Editing a nanobody against a Mesorhizobium stress tolerance protein

Our target is the NirD/YgiW/YdeI family stress tolerance protein from Mesorhizobium sp. YM1C-6-2.

Here is the target sequence: MHSSLGSVQSNVTIVEQARTARVGSRVSLTGSLKKEVRRAQYLFRDATGDIRVRIERKFWRGPEVTSTTVLQLRGKVETDVRGRFVDVYYFRILD

And here is the starting nanobody, numbered sequentially along the chain: EVQLVESGGGLVQAGGSLRLSCVASGINVSTSLLAWYRQPPGNERDWVATIFKSLLLYADSVKGRFTVSRDNAKNTLYLQMNSLEPEDTATYYCWDVQLDIWGQGTLVTVSS

Predicted starting complex, target first:
Amino acid sequence: MHSSLGSVQSNVTIVEQARTARVGSRVSLTGSLKKEVRRAQYLFRDATGDIRVRIERKFWRGPEVTSTTVLQLRGKVETDVRGRFVDVYYFRILD
Amino acid sequence: EVQLVESGGGLVQAGGSLRLSCVASGINVSTSLLAWYRQPPGNERDWVATIFKSLLLYADSVKGRFTVSRDNAKNTLYLQMNSLEPEDTATYYCWDVQLDIWGQGTLVTVSS
Repeated sequence: MHSSLGSVQSNVTIVEQARTARVGSRVSLTGSLKKEVRRAQYLFRDATGDIRVRIERKFWRGPEVTSTTVLQLRGKVETDVRGRFVDVYYFRILD
Repeated sequence: EVQLVESGGGLVQAGGSLRLSCVASGINVSTSLLAWYRQPPGNERDWVATIFKSLLLYADSVKGRFTVSRDNAKNTLYLQMNSLEPEDTATYYCWDVQLDIWGQGTLVTVSS
């Protein structure tokens, strides 16, 4: 029987959970970009807090994204010298 | 001018139910990222629930007891609170997450 005991946290859907999830955890967050904090990195806000996200320029398509645009992000929790962030591999605008 | 006005708070016995309302103006509840928060006496505000279109998220402490809904025609957000516990005593606020606009709050007191 194949079982991955102690598996990485799944079903992370709010920033508060993402802030404490293990590196490698997949997340699905809904909120807005607050501001760009450095190239390709943004402060992402939902109702539970803020977290740094990385969204590469290649993902920017379609209508302009503003601080009032609600986005669904999918990504993976990562860490660097500045701490925890979400490395985004998919997002869409929720209309 | 954007305004959020909560109502429906009051004194209720443990195990009871209460429905809070948040009437919005200047925004549409149907297209806004909205949240319920609560602030217990002498404590920080705690997240309770989030609604955006069909997305509903709840804090673990209220799952199964609290339900968020809205009436788009009345531009009103609701919080149905069932099986209330003394620990639910707080001032409850609705909040537009993106605009960072809070209502004035409505006090809920749950007595044992």

All the structures and binding outcomes that follow are computed predictions, and none has been measured.

We begin with F52Y, in the binder's CDR2, and predicted affinity rises. Phe52 lies against Val70 and Leu94, a hydrophobic patch formed by the target's loops. Tyrosine keeps that packing and adds a hydrogen bond to the backbone of Leu94, while elsewhere the binder's Val97 loses touch with the target's Asp46. The likely benefit is a polar contact gained without giving up the ring. This design becomes the parent, the one on which we make further edits.

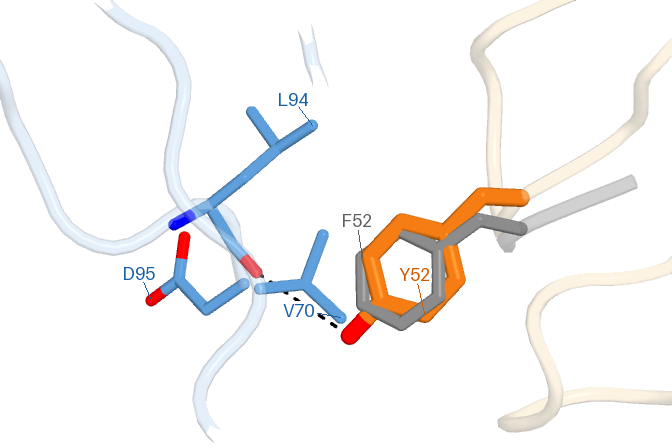
F52Y is shown beside the target's Val70, Leu94 and Asp95, with the old side chain in gray, the new one in orange and target residues in blue. Throughout, dashed lines are the polar contacts of just the one model drawn; only those that persist from model to model count as bonds in the text.

At the same position we try Y52R, and predicted affinity falls sharply. Tyr52 covers the target's Val70 and Leu94 and bonds to the backbone there, but with arginine the nanobody can no longer be placed reliably on the target. A flexible, charged side chain is probably a poor substitute for a ring on this greasy patch. We keep the tyrosine.

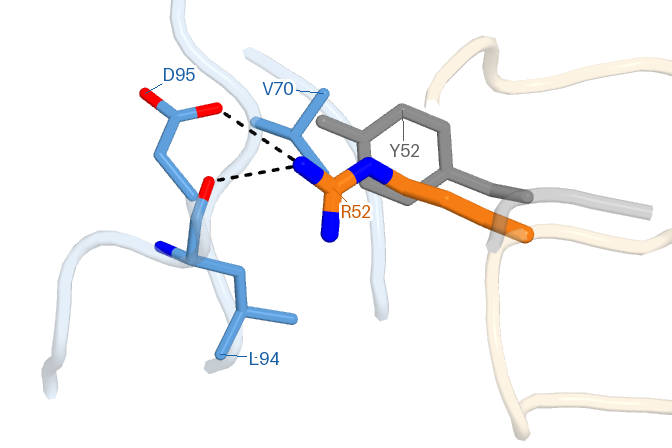
Y52R is shown with Val70, Leu94 and Asp95 of the target.

Over in CDR3, the edit Q98R brings a large fall in predicted affinity. The parent's Gln98 hydrogen bonds to the target's Ser32 and to the backbone of Thr68. The arginine version gives no trustworthy complex to inspect, so we have to reason from chemistry. An amide can both donate and accept hydrogen bonds, whereas arginine is longer and its side chain only donates, so it may not fit the same partners. Gln98 stays.

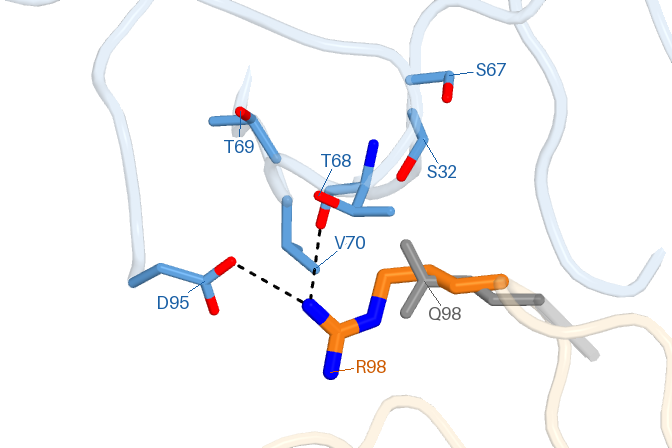
Q98R appears among target residues including Ser32, Ser67 and Thr68.

The next step is L55S, back in CDR2, and predicted affinity falls. The binder's Leu55 rests on Thr30, in a strand of the target, and the shorter serine hardly reaches it. The binder's Tyr37 and Val97 pick up packing on the target's Ala47 and Asp46, respectively, but that apparently does not make up for the lost nonpolar cover. The parent is unchanged.

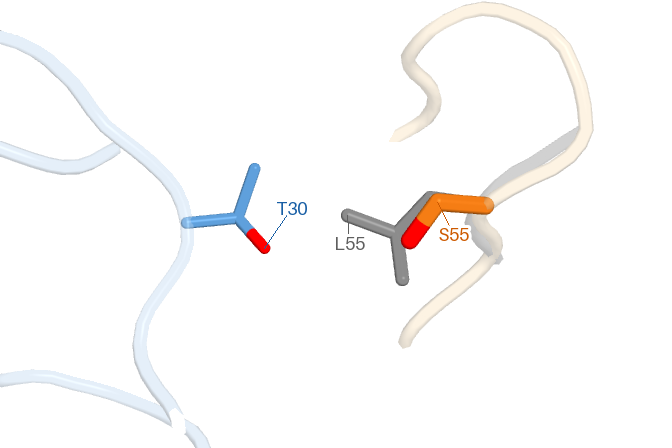
L55S is drawn next to the target's Thr30.

With K53Y, also in CDR2, predicted affinity falls. The parent's Lys53 lies against the target's Asp95. Tyrosine keeps that contact and adds a hydrogen bond to the Asp95 backbone, and the binder's Gln98 now touches the target's Val70. These contacts don't explain the result. One possibility is that a positive charge near the acidic end of the target chain is worth more than the new bond. We hold on to lysine.

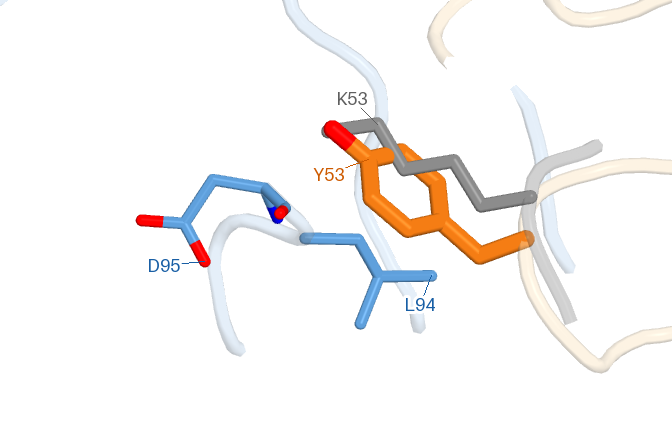
K53Y is shown alongside Leu94 and Asp95 of the target.

Now comes Y52L, and predicted affinity falls a long way. In place of tyrosine's packing and backbone bond at the target's Val70 and Leu94 patch, we get no dependable binding arrangement at all. Leucine is hydrophobic, so greasiness alone seems insufficient, and the reach and flat face of a ring may matter. The edit is dropped.

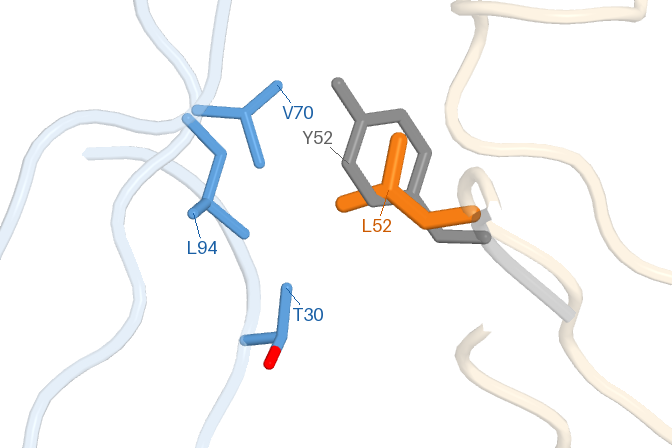
Y52L appears with the target's Thr30, Val70 and Leu94.

Further along CDR2 we make L57G, and predicted affinity falls steeply. Leu57 only grazes the target's Thr13 and Ile14, yet with glycine the binder's position becomes uncertain. So faint a contact hardly accounts for that. Perhaps glycine loosens the backbone that presents the neighboring CDR2 residues to the target. We return to the parent.

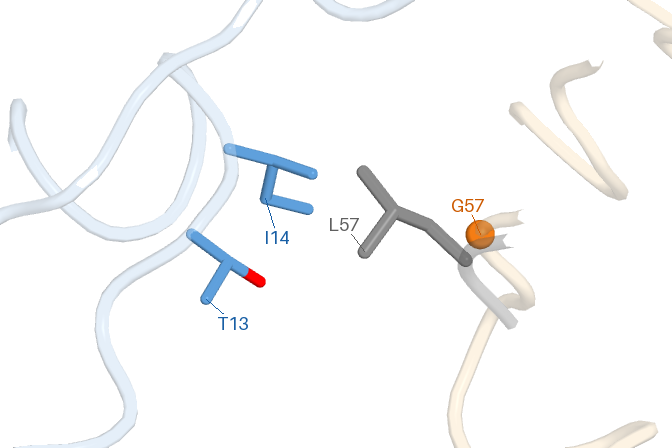
L57G is drawn beside Thr13 and Ile14 of the target.

What about Y52M? Predicted affinity falls by a wide margin. Methionine is long and nonpolar, and might in principle drape over the target's Val70 and Leu94 as tyrosine does, but no convincing complex emerges. It has neither the rigid ring nor the hydroxyl, which again suggests that shape counts here. Tyr52 remains.

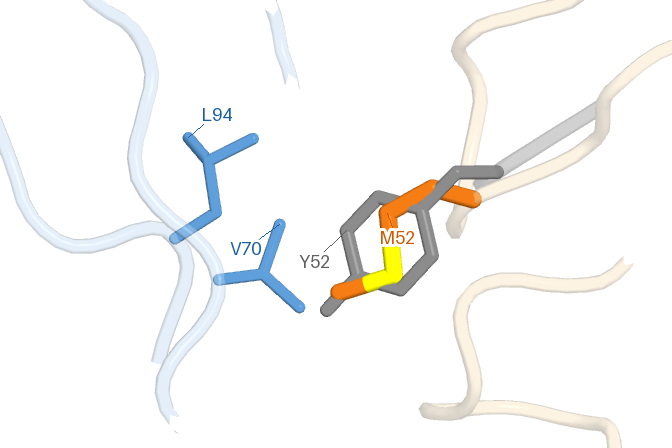
Y52M is shown with the target's Val70 and Leu94.

In CDR3, V97H makes predicted affinity fall heavily. The parent's Val97 sits against the target's Ala47, and with histidine there is no reliable placement to compare. The binder's Tyr37, Thr50 and Trp95 also gather around that alanine, so a larger, more polar side chain may find too little room. We stay with valine.

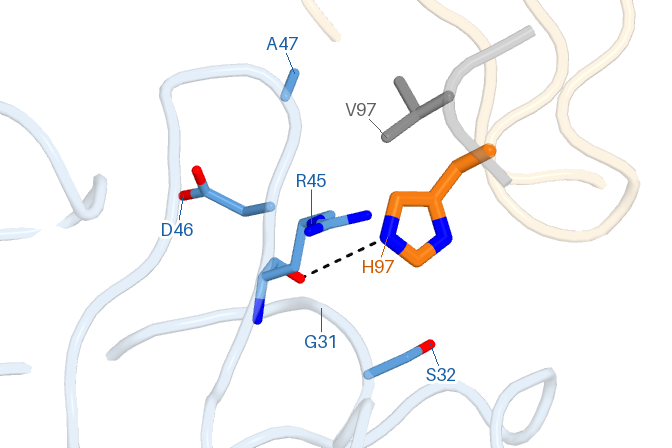
V97H appears near target residues including Arg45, Asp46 and Ala47.

This step combines Y52V and L55P, and the fall in predicted affinity is large. In the parent, Tyr52 covers the target's Val70 and Leu94 while Leu55 covers its Thr30. The variant settles into no clear binding mode. Valine is short, and proline could distort the loop, but we can't divide the blame between them. Neither edit is kept.

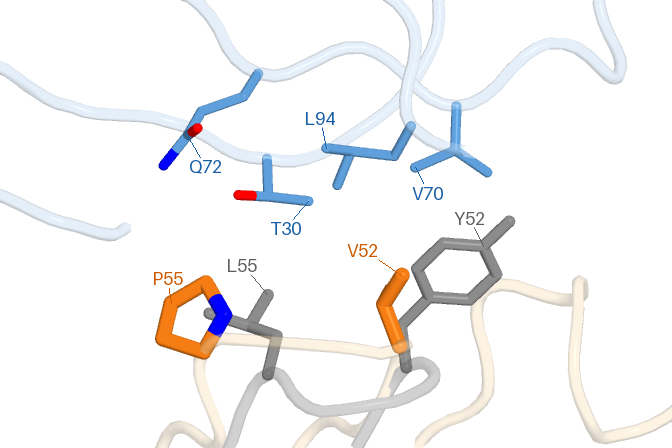
Y52V and L55P are shown with the target's Thr30, Val70, Gln72 and Leu94.

Pairing Y52N with L57P also makes predicted affinity fall sharply. The pair removes the ring from the target's Val70 and Leu94, and puts a backbone constraint where leucine brushes the target's Thr13 and Ile14. The resulting complex is too uncertain for us to read new contacts, and either edit could be responsible. We set both aside.

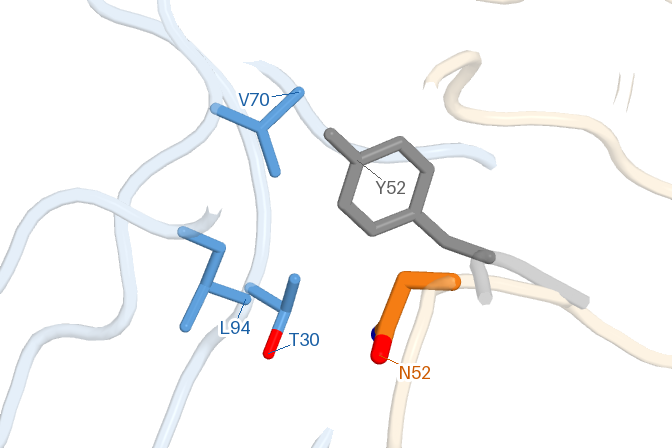
Y52N is drawn with Thr30, Val70 and Leu94 of the target.

Next we make L55F, and predicted affinity rises. Where leucine rests only on the target's Thr30, phenylalanine spans Thr30 and Leu94, joining the binder's Tyr52 at the hydrophobic patch. The binder's Leu57 also settles against the target's Thr13. Taken with the serine result, this suggests that position 55 rewards nonpolar surface with enough reach. Phe55 joins Tyr52 in the new parent.

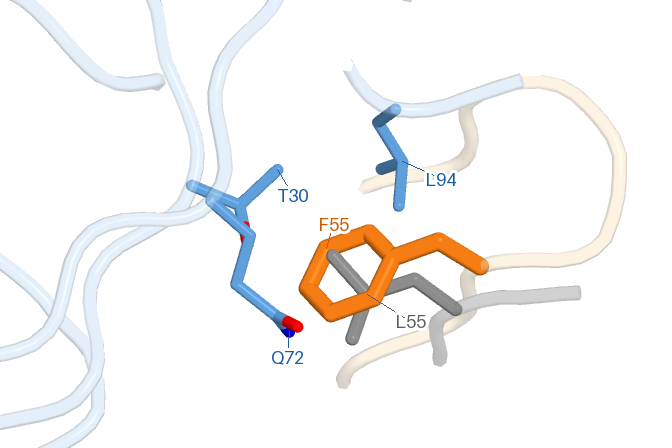
L55F appears beside the target's Thr30, Gln72 and Leu94.

On that parent we put L33F in CDR1 together with L57Q, and predicted affinity rises again. Leu33 only skims the target's Gly31 and Val70, whereas Phe33 lies against Gly31, whose lack of a side chain can let a ring approach the strand. Gln57 trades leucine's packing on the target's Thr13 for hydrogen bonds to both its backbone and its side chain. Either change could help, and since they arrive together, neither gets the credit alone. Both are carried forward.

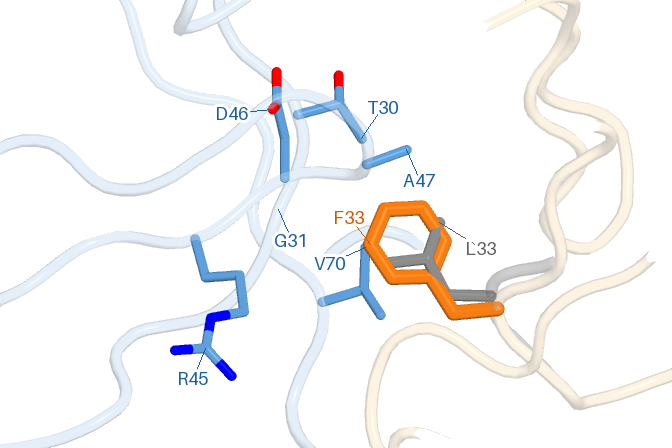
L33F is shown among target residues including Thr30, Gly31 and Val70.

With Y52L and V97Q together, predicted affinity falls far below the parent's. By now Tyr52 still lies on the target's Val70 and Leu94 but no longer shows its backbone hydrogen bond, and Val97 still meets the target's Ala47. The edited nanobody has no credible position on the target. Y52L was very costly alone in an earlier parent, so we learn little about glutamine at 97. We discard the pair.

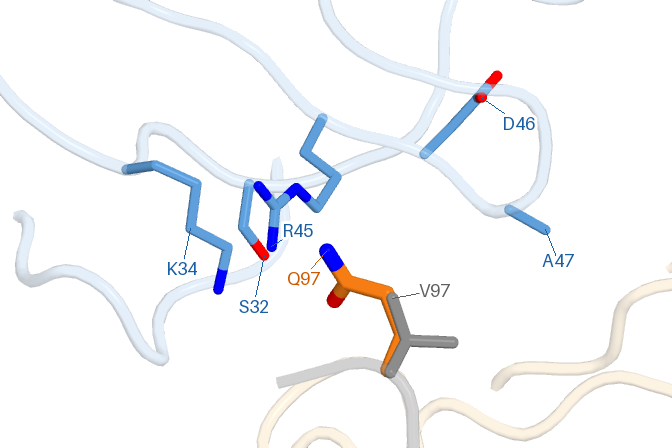
V97Q is drawn with the target's Ser32, Lys34, Arg45, Asp46 and Ala47.

Then we try F33Y with F55I, and predicted affinity falls. Tyr33 keeps the contact with the target's Gly31, adds packing on Asp46, and hydrogen bonds to the backbones of Thr30 and Ala47. Ile55, however, scarcely reaches the target's Thr30 and Leu94, which phenylalanine covers. Elsewhere the binder's Gln98 gains a hydrogen bond to the target's Lys34, and its Gln57 loses the bond to the side chain of the target's Thr13. The losses may outweigh the new bonds, though we haven't seen Tyr33 on its own. The parent stands.

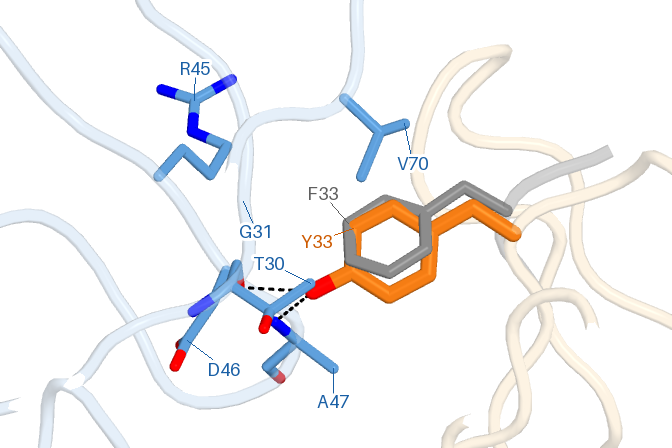
F33Y appears with target residues including Thr30, Gly31, Asp46 and Ala47.

Taking Y52N by itself, we see predicted affinity fall. Asparagine still touches the target's Val70 but gives up tyrosine's contact with Leu94, as we might expect of a short polar side chain on a hydrophobic patch. This time there is a complex to inspect, unlike when the edit came with L57P, although the parent has also changed since then. We retain tyrosine.

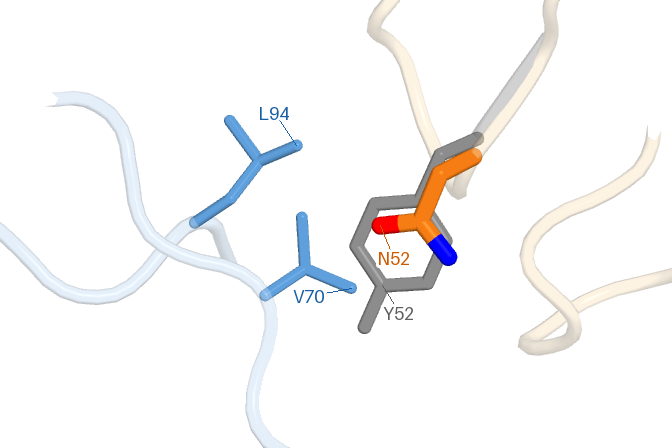
Y52N is shown next to Val70 and Leu94 of the target.

For F33N combined with Y52F, predicted affinity falls steeply. Phe52 covers the target's Val70 and Leu94 just as tyrosine does. Asn33 loses the ring's contact with the target's Gly31 and only brushes Val70, and the binder's Thr50 comes away from the target's Ala47. The contacts point toward position 33, but phenylalanine at 52 was also less favored in our first step, so both edits may contribute. Neither goes forward.

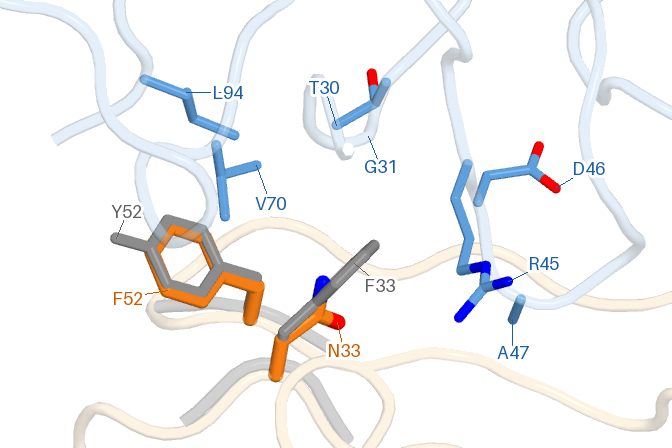
Y52F and F33N are drawn with target residues including Gly31, Ala47, Val70 and Leu94.

The edit Y52Q gives a large fall in predicted affinity. Like asparagine, glutamine keeps the contact with the target's Val70 and loses Leu94. The binder's Lys53 gains a hydrogen bond to the Leu94 backbone, and its Gln98 shifts a backbone bond from the target's Thr68 to Ser67. The missing ring is a plausible cause, though the contacts don't clearly say why glutamine costs more than asparagine. We keep the parent.

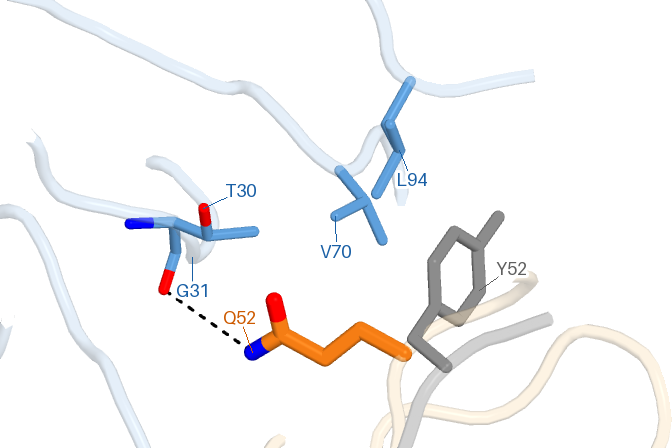
Y52Q appears with the target's Thr30, Gly31, Val70 and Leu94.

That parent, carrying L33F, F52Y, L55F and L57Q, is the best design overall. Its predicted affinity is far above that of the starting nanobody, and its interface is modelled with confidence.

Here is its sequence: EVQLVESGGGLVQAGGSLRLSCVASGINVSTSFLAWYRQPPGNERDWVATIYKSFLQYADSVKGRFTVSRDNAKNTLYLQMNSLEPEDTATYYCWDVQLDIWGQGTLVTVSS

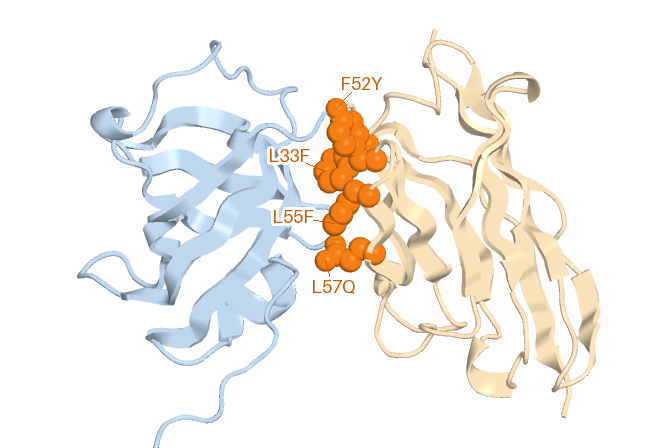
The whole final complex is shown with the target in pale blue, the binder in pale orange and the side chains that differ from the start as orange spheres.

So what does this target want from a binder? The predictions favor aromatic rings over the surface formed by its Thr30, Gly31, Val70 and Leu94. Binder position 52 does best with tyrosine, ahead of phenylalanine, and every nonaromatic replacement tried there lowers predicted affinity. Position 55 favors a phenylalanine that reaches both Thr30 and Leu94. Phenylalanine at 33, against the target's Gly31, and glutamine at 57, bonding to the target's Thr13, are favored as a pair.

Around those positions, the favored design keeps a compact Val97 against the target's Ala47, the amide of Gln98 bonding to the target's Ser32 and Thr68, and Lys53 beside the target's Asp95. The binder's Tyr37, Thr50 and Trp95 also meet Ala47, and its framework Trp47 rests on the target's Ile14 and Thr48, although no edit tests those residues.

The predictions argue against giving up the ring at binder position 52, shrinking 55, or placing tyrosine at 53, glycine at 57, histidine at 97 or arginine at 98. Prolines in CDR2 are suspect too, though they appear only alongside another edit. Extra hydrogen bonds are no guarantee of higher predicted affinity here, and the designs that come out ahead keep their aromatic packing intact.